Scientist: The starting design is a nanobody against a lipid/polyisoprenoid-binding YceI-like domain-containing protein from Halomonadaceae.

The target sequence is MYEMKRMGRRAAGVVALGLAALPWAAQADWQLDPARSHVEATITEITSSGESVAHRHALKRMDGHIAEDGTLRLPVRLNQTDVLEQLGDLPPWMESLSDTELTTVVTQLDPSVLENLPVGESRTETLMLSVKDGDASQQEPLKVRFTRESEGEIRVRNAEAVALDGQVIMQNQTARTVLGLLGYQQIDDEVPVELDAVLVDR

The nanobody starts as QVQLVESGGGLVQAGGSLRLSCAASGIIVILGLMAWYRQDPGKQRALVARITLDGKLDYDDSVKGRFTISRDNAKNTVHLQMNSLKPEDTAVYYCNAGDVLRMEEYWGQGTQVTVSS

This is the structural model for those sequences.
Amino acid sequence: MYEMKRMGRRAAGVVALGLAALPWAAQADWQLDPARSHVEATITEITSSGESVAHRHALKRMDGHIAEDGTLRLPVRLNQTDVLEQLGDLPPWMESLSDTELTTVVTQLDPSVLENLPVGESRTETLMLSVKDGDASQQEPLKVRFTRESEGEIRVRNAEAVALDGQVIMQNQTARTVLGLLGYQQIDDEVPVELDAVLVDR
Amino acid sequence: QVQLVESGGGLVQAGGSLRLSCAASGIIVILGLMAWYRQDPGKQRALVARITLDGKLDYDDSVKGRFTISRDNAKNTVHLQMNSLKPEDTAVYYCNAGDVLRMEEYWGQGTQVTVSS
Repeated sequence: MYEMKRMGRRAAGVVALGLAALPWAAQADWQLDPARSHVEATITEITSSGESVAHRHALKRMDGHIAEDGTLRLPVRLNQTDVLEQLGDLPPWMESLSDTELTTVVTQLDPSVLENLPVGESRTETLMLSVKDGDASQQEPLKVRFTRESEGEIRVRNAEAVALDGQVIMQNQTARTVLGLLGYQQIDDEVPVELDAVLVDR
Repeated sequence: QVQLVESGGGLVQAGGSLRLSCAASGIIVILGLMAWYRQDPGKQRALVARITLDGKLDYDDSVKGRFTISRDNAKNTVHLQMNSLKPEDTAVYYCNAGDVLRMEEYWGQGTQVTVSS
């Protein structure tokens, strides 16, 4: 009746160990597509004569992946902006300027939000952005709309009009130096932004 | 005019330490681009360490872990702490600073560092 050959059954444990050694080949790895991920900002310069002049600036090639715990880390560097194009050729001693980190944005997104979004559907989420300002960080809410365009592609756009505070920008020494290189001594309080990014499953 | 004055060079035995200082005078821009270079006889100046605009520290591979660049913005000075010195570290060391907004670069006169066996 009872036919438990425990030593023979321990050979099945060898099979289980082999299965436990198999890699997880099908895990989703959502990441930004740098070729299709950008932010556009409109910075209004206040000239020395008091005139307002709007300038469009782009942050392109946003790159980052969503970790298994939902963390997304987005370093923002000067070479991702159009600022260097407007400055022209830089002397050799300024070549490190291109790698200048303007800020790092950290946010959290539950990966199941992306996995559970059916193709052709959209979902609005509020992301809490941790934005580095010198040695400190500030939390900013951003309402975004995710649209699943295909099984492996999700478009991300701001869900409502959003603007940055130009006075807060000018309090950051690195940002003030970069804007000063463009000749902007004062900027308007309102800096409208448009987010348009694509997440891809790798 | 902006002047950079190095000090702290000299003769030291291998394994020893030196601290180079660079005092800036005149009109000074944001001290985001400060560097130390070295020059070997018959060669071009080579980067040793720099502070980038966003405050990151960048070192030549040969000095990582041994040298530390730092600055004191209140005194308009930059320092190079040189530990575990080797005979190969013997060179003239130059302070370099950049005024990013005016796109102007400045050099000190150099200070000799000699590391004996």

How does it sit?

Colleague: Every structure and outcome here is computed, and none is measured in an assay. Numbering runs sequentially along each chain, with no antibody scheme. The nanobody rests mostly on helices. In CDR1, Ile30 meets target Gln173 and Leu33 meets target Trp93. In CDR2, Leu53 nestles against target Leu97, Thr100, Thr174 and Thr177, while Asp54 and Lys56 engage target Glu101. In CDR3, Val100 and Leu101 cover target Thr177 and Leu181, Met103 touches target Met94, and Glu105 lies against target Trp93.

Scientist: What happens in the first trial, Leu33→Val + Glu105→Trp?

Colleague: Computed binding goes down sharply. Both binder residues originally rest on target Trp93, and the variant has no reliable pose. Shortening one side chain while enlarging the other may spoil the fit around that ring, but their effects cannot be separated.

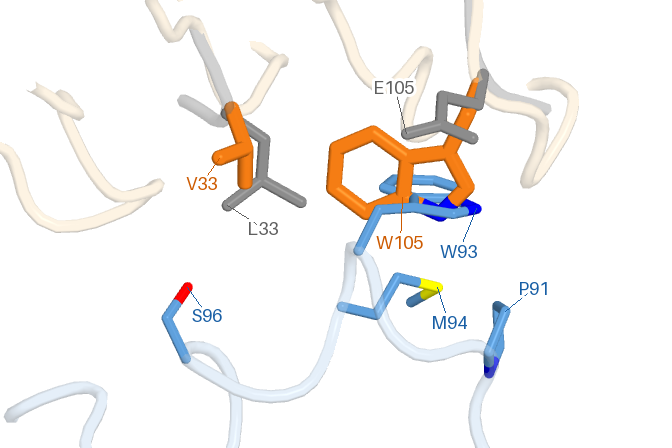
Leu33→Val + Glu105→Trp on the earlier pose near target Trp93, with old side chains gray, new ones orange and target residues blue. These views use one predicted model apiece and draw its polar contacts as dashes; only those that persist from model to model count as bonds in the text.

Scientist: And Leu101→Lys, in CDR3?

Colleague: Computed binding goes down. The leucine covers target Thr177, Gly180 and Leu181, whereas lysine leaves the placement uncertain. A charge is probably unwelcome on this largely nonpolar patch.

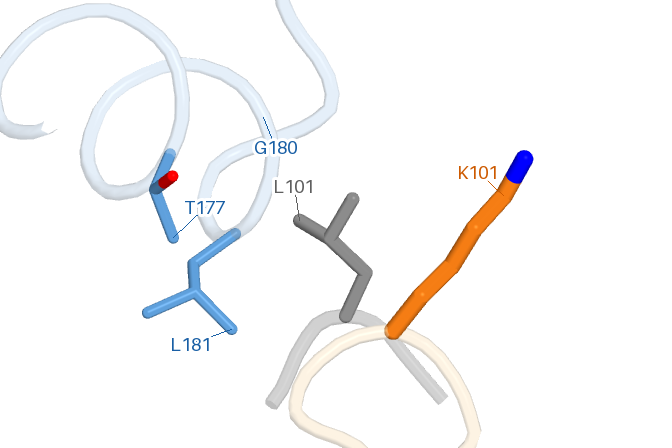
Leu101→Lys on the earlier pose, beside target Thr177, Gly180 and Leu181.

Scientist: What about Ile30→Thr, in CDR1?

Colleague: Computed binding goes up, making this the working design. Isoleucine simply leans on target Gln173, while threonine brings a backbone hydrogen bond to it. A smaller, polar residue plausibly lets the loop settle against the glutamine's amide.

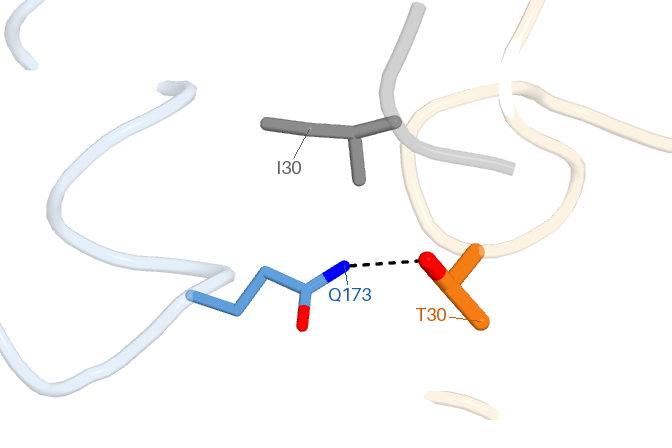
Ile30→Thr beside target Gln173, with the old binder laid onto the new pose.

Scientist: How does Leu33→Ile + Leu101→Pro fare?

Colleague: The pair raises computed binding, and both edits carry forward. Ile33 keeps the contact with target Trp93, and Pro101 holds target Thr177 but releases Gly180. Binder Thr52 now meets target Ser96, and binder Met103 reaches target Leu181, although some CDR2 contacts go, including the salt bridge from Lys56 to target Glu101. Proline may stiffen CDR3 and isoleucine may fit more snugly, but neither can take the credit alone.

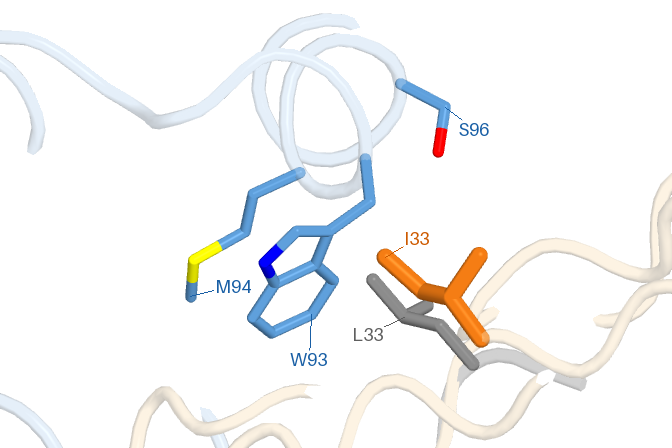
Leu33→Ile beside target Trp93, Met94 and Ser96.

Scientist: What comes of Asp99→Leu + Val100→Phe, both in CDR3?

Colleague: There is a large drop in computed binding. Binder Asp99 only grazes target Trp93, while Val100 sits against target Thr177 and Leu181. Afterwards no dependable pose emerges. The phenyl ring may be too big for the valine's space, or the aspartate may help shape the loop.

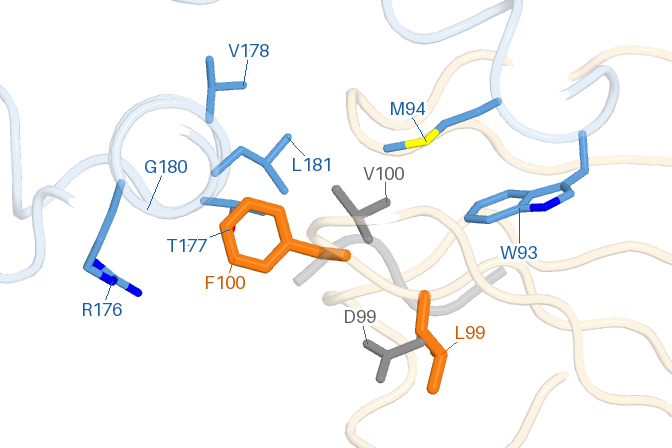
Asp99→Leu + Val100→Phe on the earlier pose, near target Trp93, Thr177 and Leu181.

Scientist: And Thr52→Phe + Gly98→Met?

Colleague: Computed binding falls steeply. Thr52 in CDR2 touches target Ser96, and Gly98 in CDR3 just brushes target Trp93. With both enlarged, the nanobody finds no convincing position. Crowding is a reasonable guess, particularly where glycine had no side chain to accommodate.

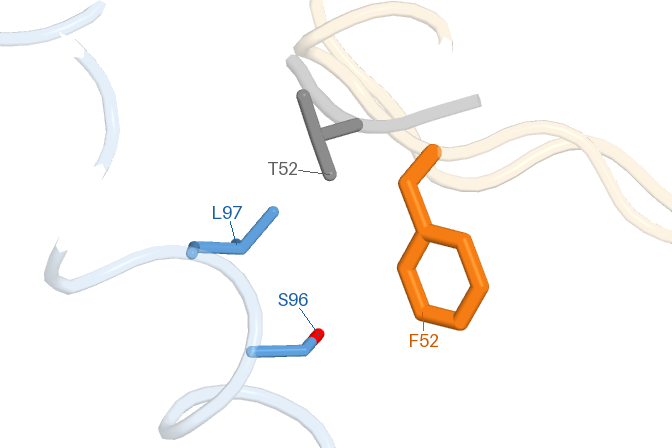
Thr52→Phe beside target Ser96 and Leu97.

Scientist: What does Thr52→Arg + Met103→Arg do?

Colleague: Computed binding rises, and this becomes the working design. Arg52 still touches target Ser96 and adds a salt bridge to target Asp99. Arg103 trades methionine's packing on target Met94 and Leu181 for a hydrogen bond to the backbone of target Leu87. Binder Lys56 also regains its bridge to target Glu101. Arginine's reach and positive charge seem to suit these polar partners, though each edit's share is unknown.

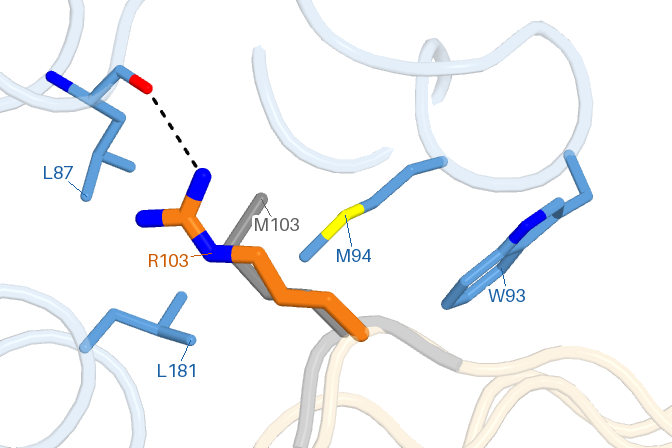
Met103→Arg among target Leu87, Trp93, Met94 and Leu181.

Scientist: Then Arg52→Leu + Glu104→Leu?

Colleague: That lowers computed binding. Leu52 keeps the contact with target Ser96 but cannot pair with target Asp99. Binder position 104 scarcely reaches target Trp93 with either side chain. The missing salt bridge is the visible explanation, although the second edit could contribute.

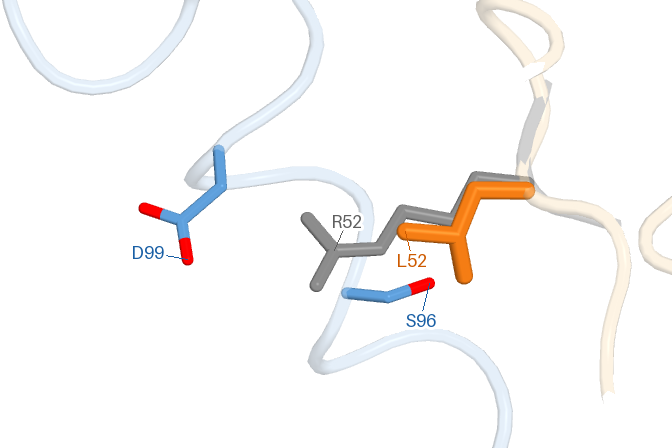
Arg52→Leu beside target Ser96 and Asp99.

Scientist: How about Arg52→Val + Glu105→Asn?

Colleague: Computed binding goes down a long way. Val52 still meets target Ser96, and Asn105 still meets target Trp93, but the salt bridges to target Asp99 and Glu101 both vanish. New packing by binder Val100 on target Leu97 and binder Arg103 on target Leu87 apparently does not compensate. Losing the charge at binder position 105 may add to the cost.

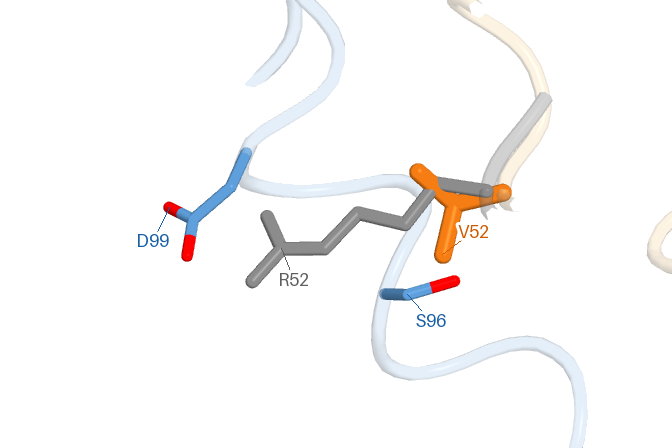
Arg52→Val beside target Ser96 and Asp99.

Scientist: What follows from Arg52→Gly + Arg103→Met?

Colleague: A decline in computed binding. Gly52 makes no lasting contact with the target, and binder Lys56 loses its bridge to target Glu101. Met103 returns to target Met94 and Leu181, giving up the hydrogen bond to Leu87. The restored nonpolar packing seems to be worth less than the contacts surrendered.

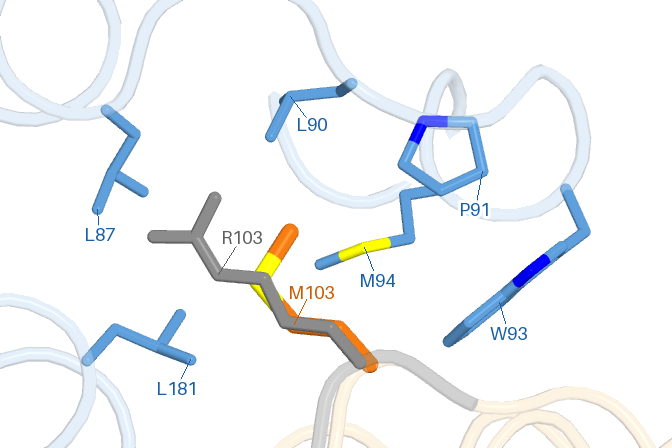
Arg103→Met among target Leu87, Met94 and Leu181.

Scientist: And Arg50→Tyr + Pro101→Leu?

Colleague: Computed binding drops heavily. Arg50 in CDR2 is only lightly touching target Ser96 by now, and tyrosine finds no steady partner. Leu101 rests on target Leu181, where proline rested on Thr177. CDR2 also rearranges: Leu53 leaves target Leu97, Arg52 hydrogen bonds to the backbone of target Ser96, and Lys56 pairs with target Asp99. That shift may be the cost, but either edit could drive it.

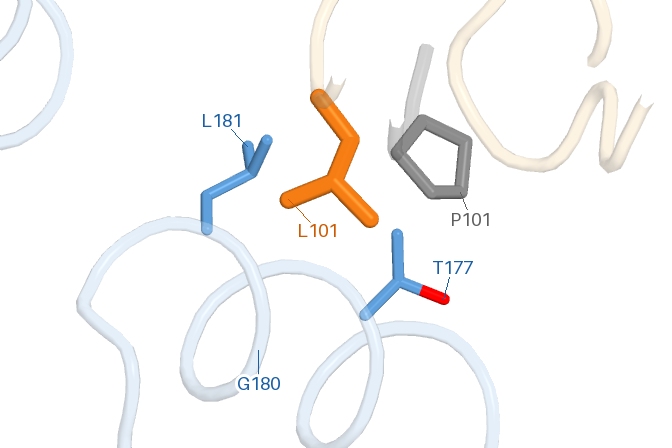
Pro101→Leu beside target Thr177, Gly180 and Leu181.

Scientist: What about Gly98→Phe + Glu105→Met?

Colleague: Computed binding is much lower. Both binder positions start beside target Trp93, the glycine at the edge of contact and the glutamate resting on it. The variant has no trustworthy pose. Although both replacements are hydrophobic, there may be no room for them beside the tryptophan.

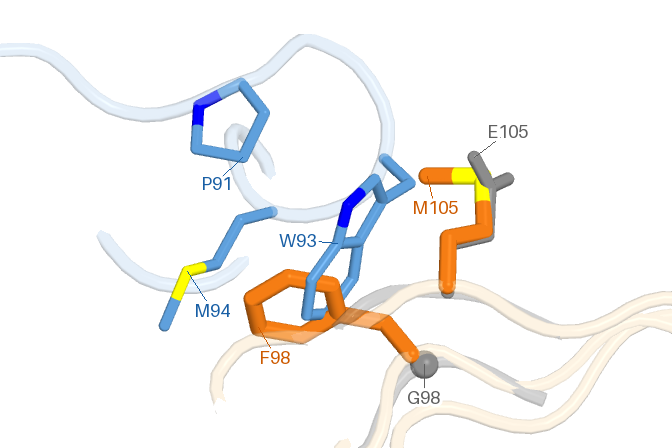
Gly98→Phe + Glu105→Met on the earlier pose, near target Pro91, Trp93 and Met94.

Scientist: And Glu105→Leu on its own?

Colleague: This single edit sends computed binding far down. Leucine still lies against target Trp93, yet binder Thr30 and Leu31 lose their hold on target Gln173, and binder Arg52 loses its bridge to target Asp99. The local contact does not explain this. Perhaps the glutamate helps orient the nanobody as a whole, which would also fit the earlier replacements there.

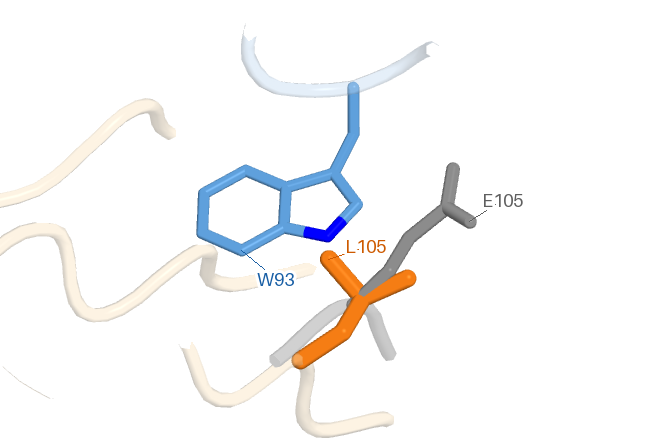
Glu105→Leu beside target Trp93.

Scientist: What does Ile33→Val give?

Colleague: Computed binding decreases. Valine stays on target Trp93, but binder Pro101 slips off target Thr177. Being one carbon smaller, valine may fill the space less well and let the neighboring loop move.

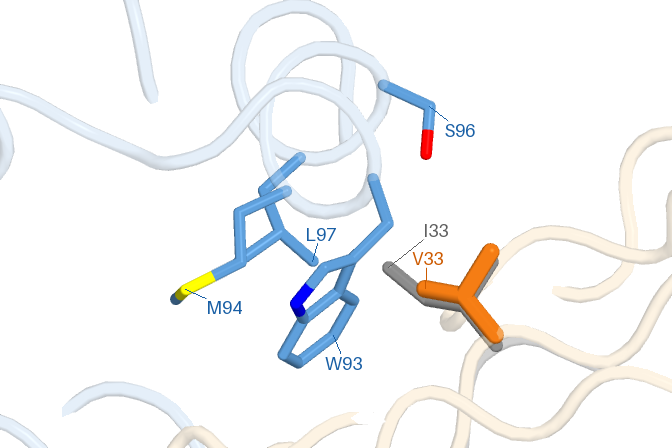
Ile33→Val beside target Trp93, Met94, Ser96 and Leu97.

Scientist: How does Gly98→Phe + Glu105→Arg turn out?

Colleague: Computed binding goes down greatly, and the pose changes. Both binder positions leave target Trp93. Phe98 lands on target Leu181, Leu182 and Gly183, while Arg105 forms a salt bridge with target Glu45 and a hydrogen bond to the backbone of target Leu182. These contacts look reasonable, but they belong to a different arrangement, perhaps because the added bulk and reversed charge do not fit the original one.

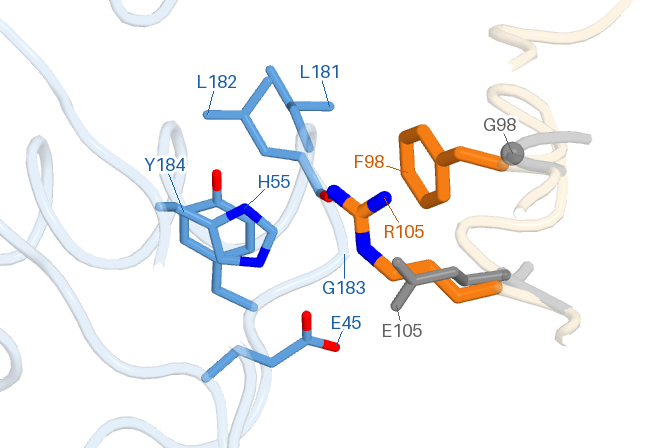
Gly98→Phe + Glu105→Arg near target Glu45, Leu181, Leu182 and Gly183, with the old binder laid onto the new pose.

Scientist: And Asp54→Lys + Val100→Leu?

Colleague: The fall in computed binding is large. Binder Asp54 touches target Thr100 and hydrogen bonds to the backbone of target Glu101, while binder Val100 sits on target Thr177 and Leu181. The variant settles into no clear pose. Lysine cannot accept a hydrogen bond as aspartate does, and leucine may overfill the valine's space, so either could be responsible.

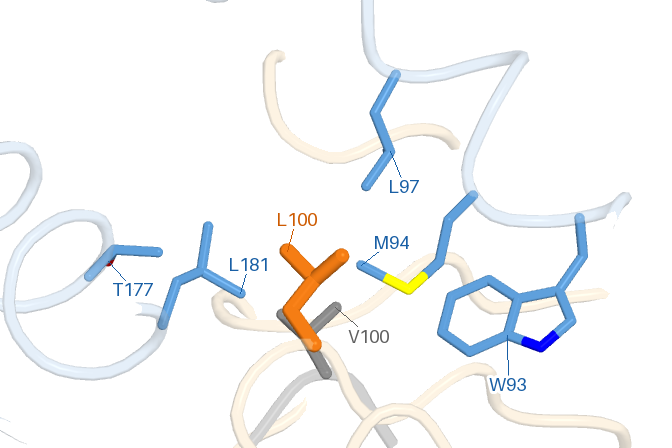
Val100→Leu near target Leu97, Thr177 and Leu181.

Scientist: Which design comes out best overall?

Colleague: The one carrying Ile30→Thr + Leu33→Ile + Thr52→Arg + Leu101→Pro + Met103→Arg. Its computed binding is far above that of the start, and its interface is predicted with confidence.

Its sequence is QVQLVESGGGLVQAGGSLRLSCAASGIIVTLGIMAWYRQDPGKQRALVARIRLDGKLDYDDSVKGRFTISRDNAKNTVHLQMNSLKPEDTAVYYCNAGDVPRREEYWGQGTQVTVSS

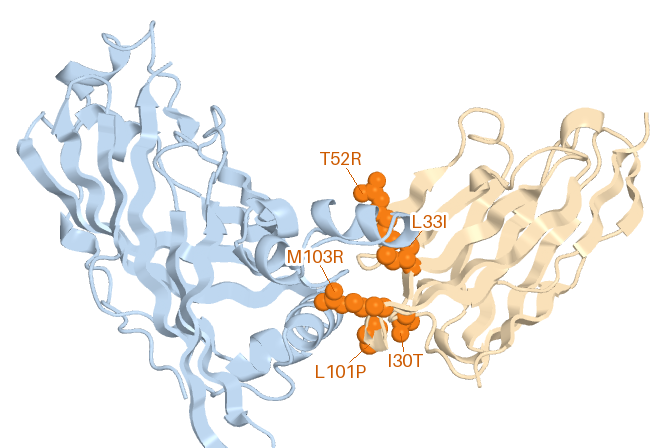
The whole final complex, with the target pale blue, the binder pale orange and side chains that differ from the start as orange spheres.

Scientist: So what does this target want from a binder?

Colleague: The predictions favor compact nonpolar side chains on the helices, with polar contacts around them. Binder Ile33 rests on target Trp93, Leu53 on target Leu97, Thr174 and Thr177, Val100 on target Thr177 and Leu181, and Pro101 on target Thr177. Around these, a small polar residue at binder position 30 hydrogen bonds to target Gln173. Long positive side chains at binder positions 52 and 56 pair with target Asp99 and Glu101, while binder Asp54 and Arg103 bond to the target backbone at Glu101 and Leu87. Binder Glu105 is best kept beside target Trp93, since every variant replacing it has much weaker computed binding.

The predictions argue against lysine at binder position 101, valine at 33 and leucine at 105, each tested alone. They also discourage enlarging binder Gly98 or Val100, removing Arg52 or reversing the charge at 54, though that evidence comes only from paired edits.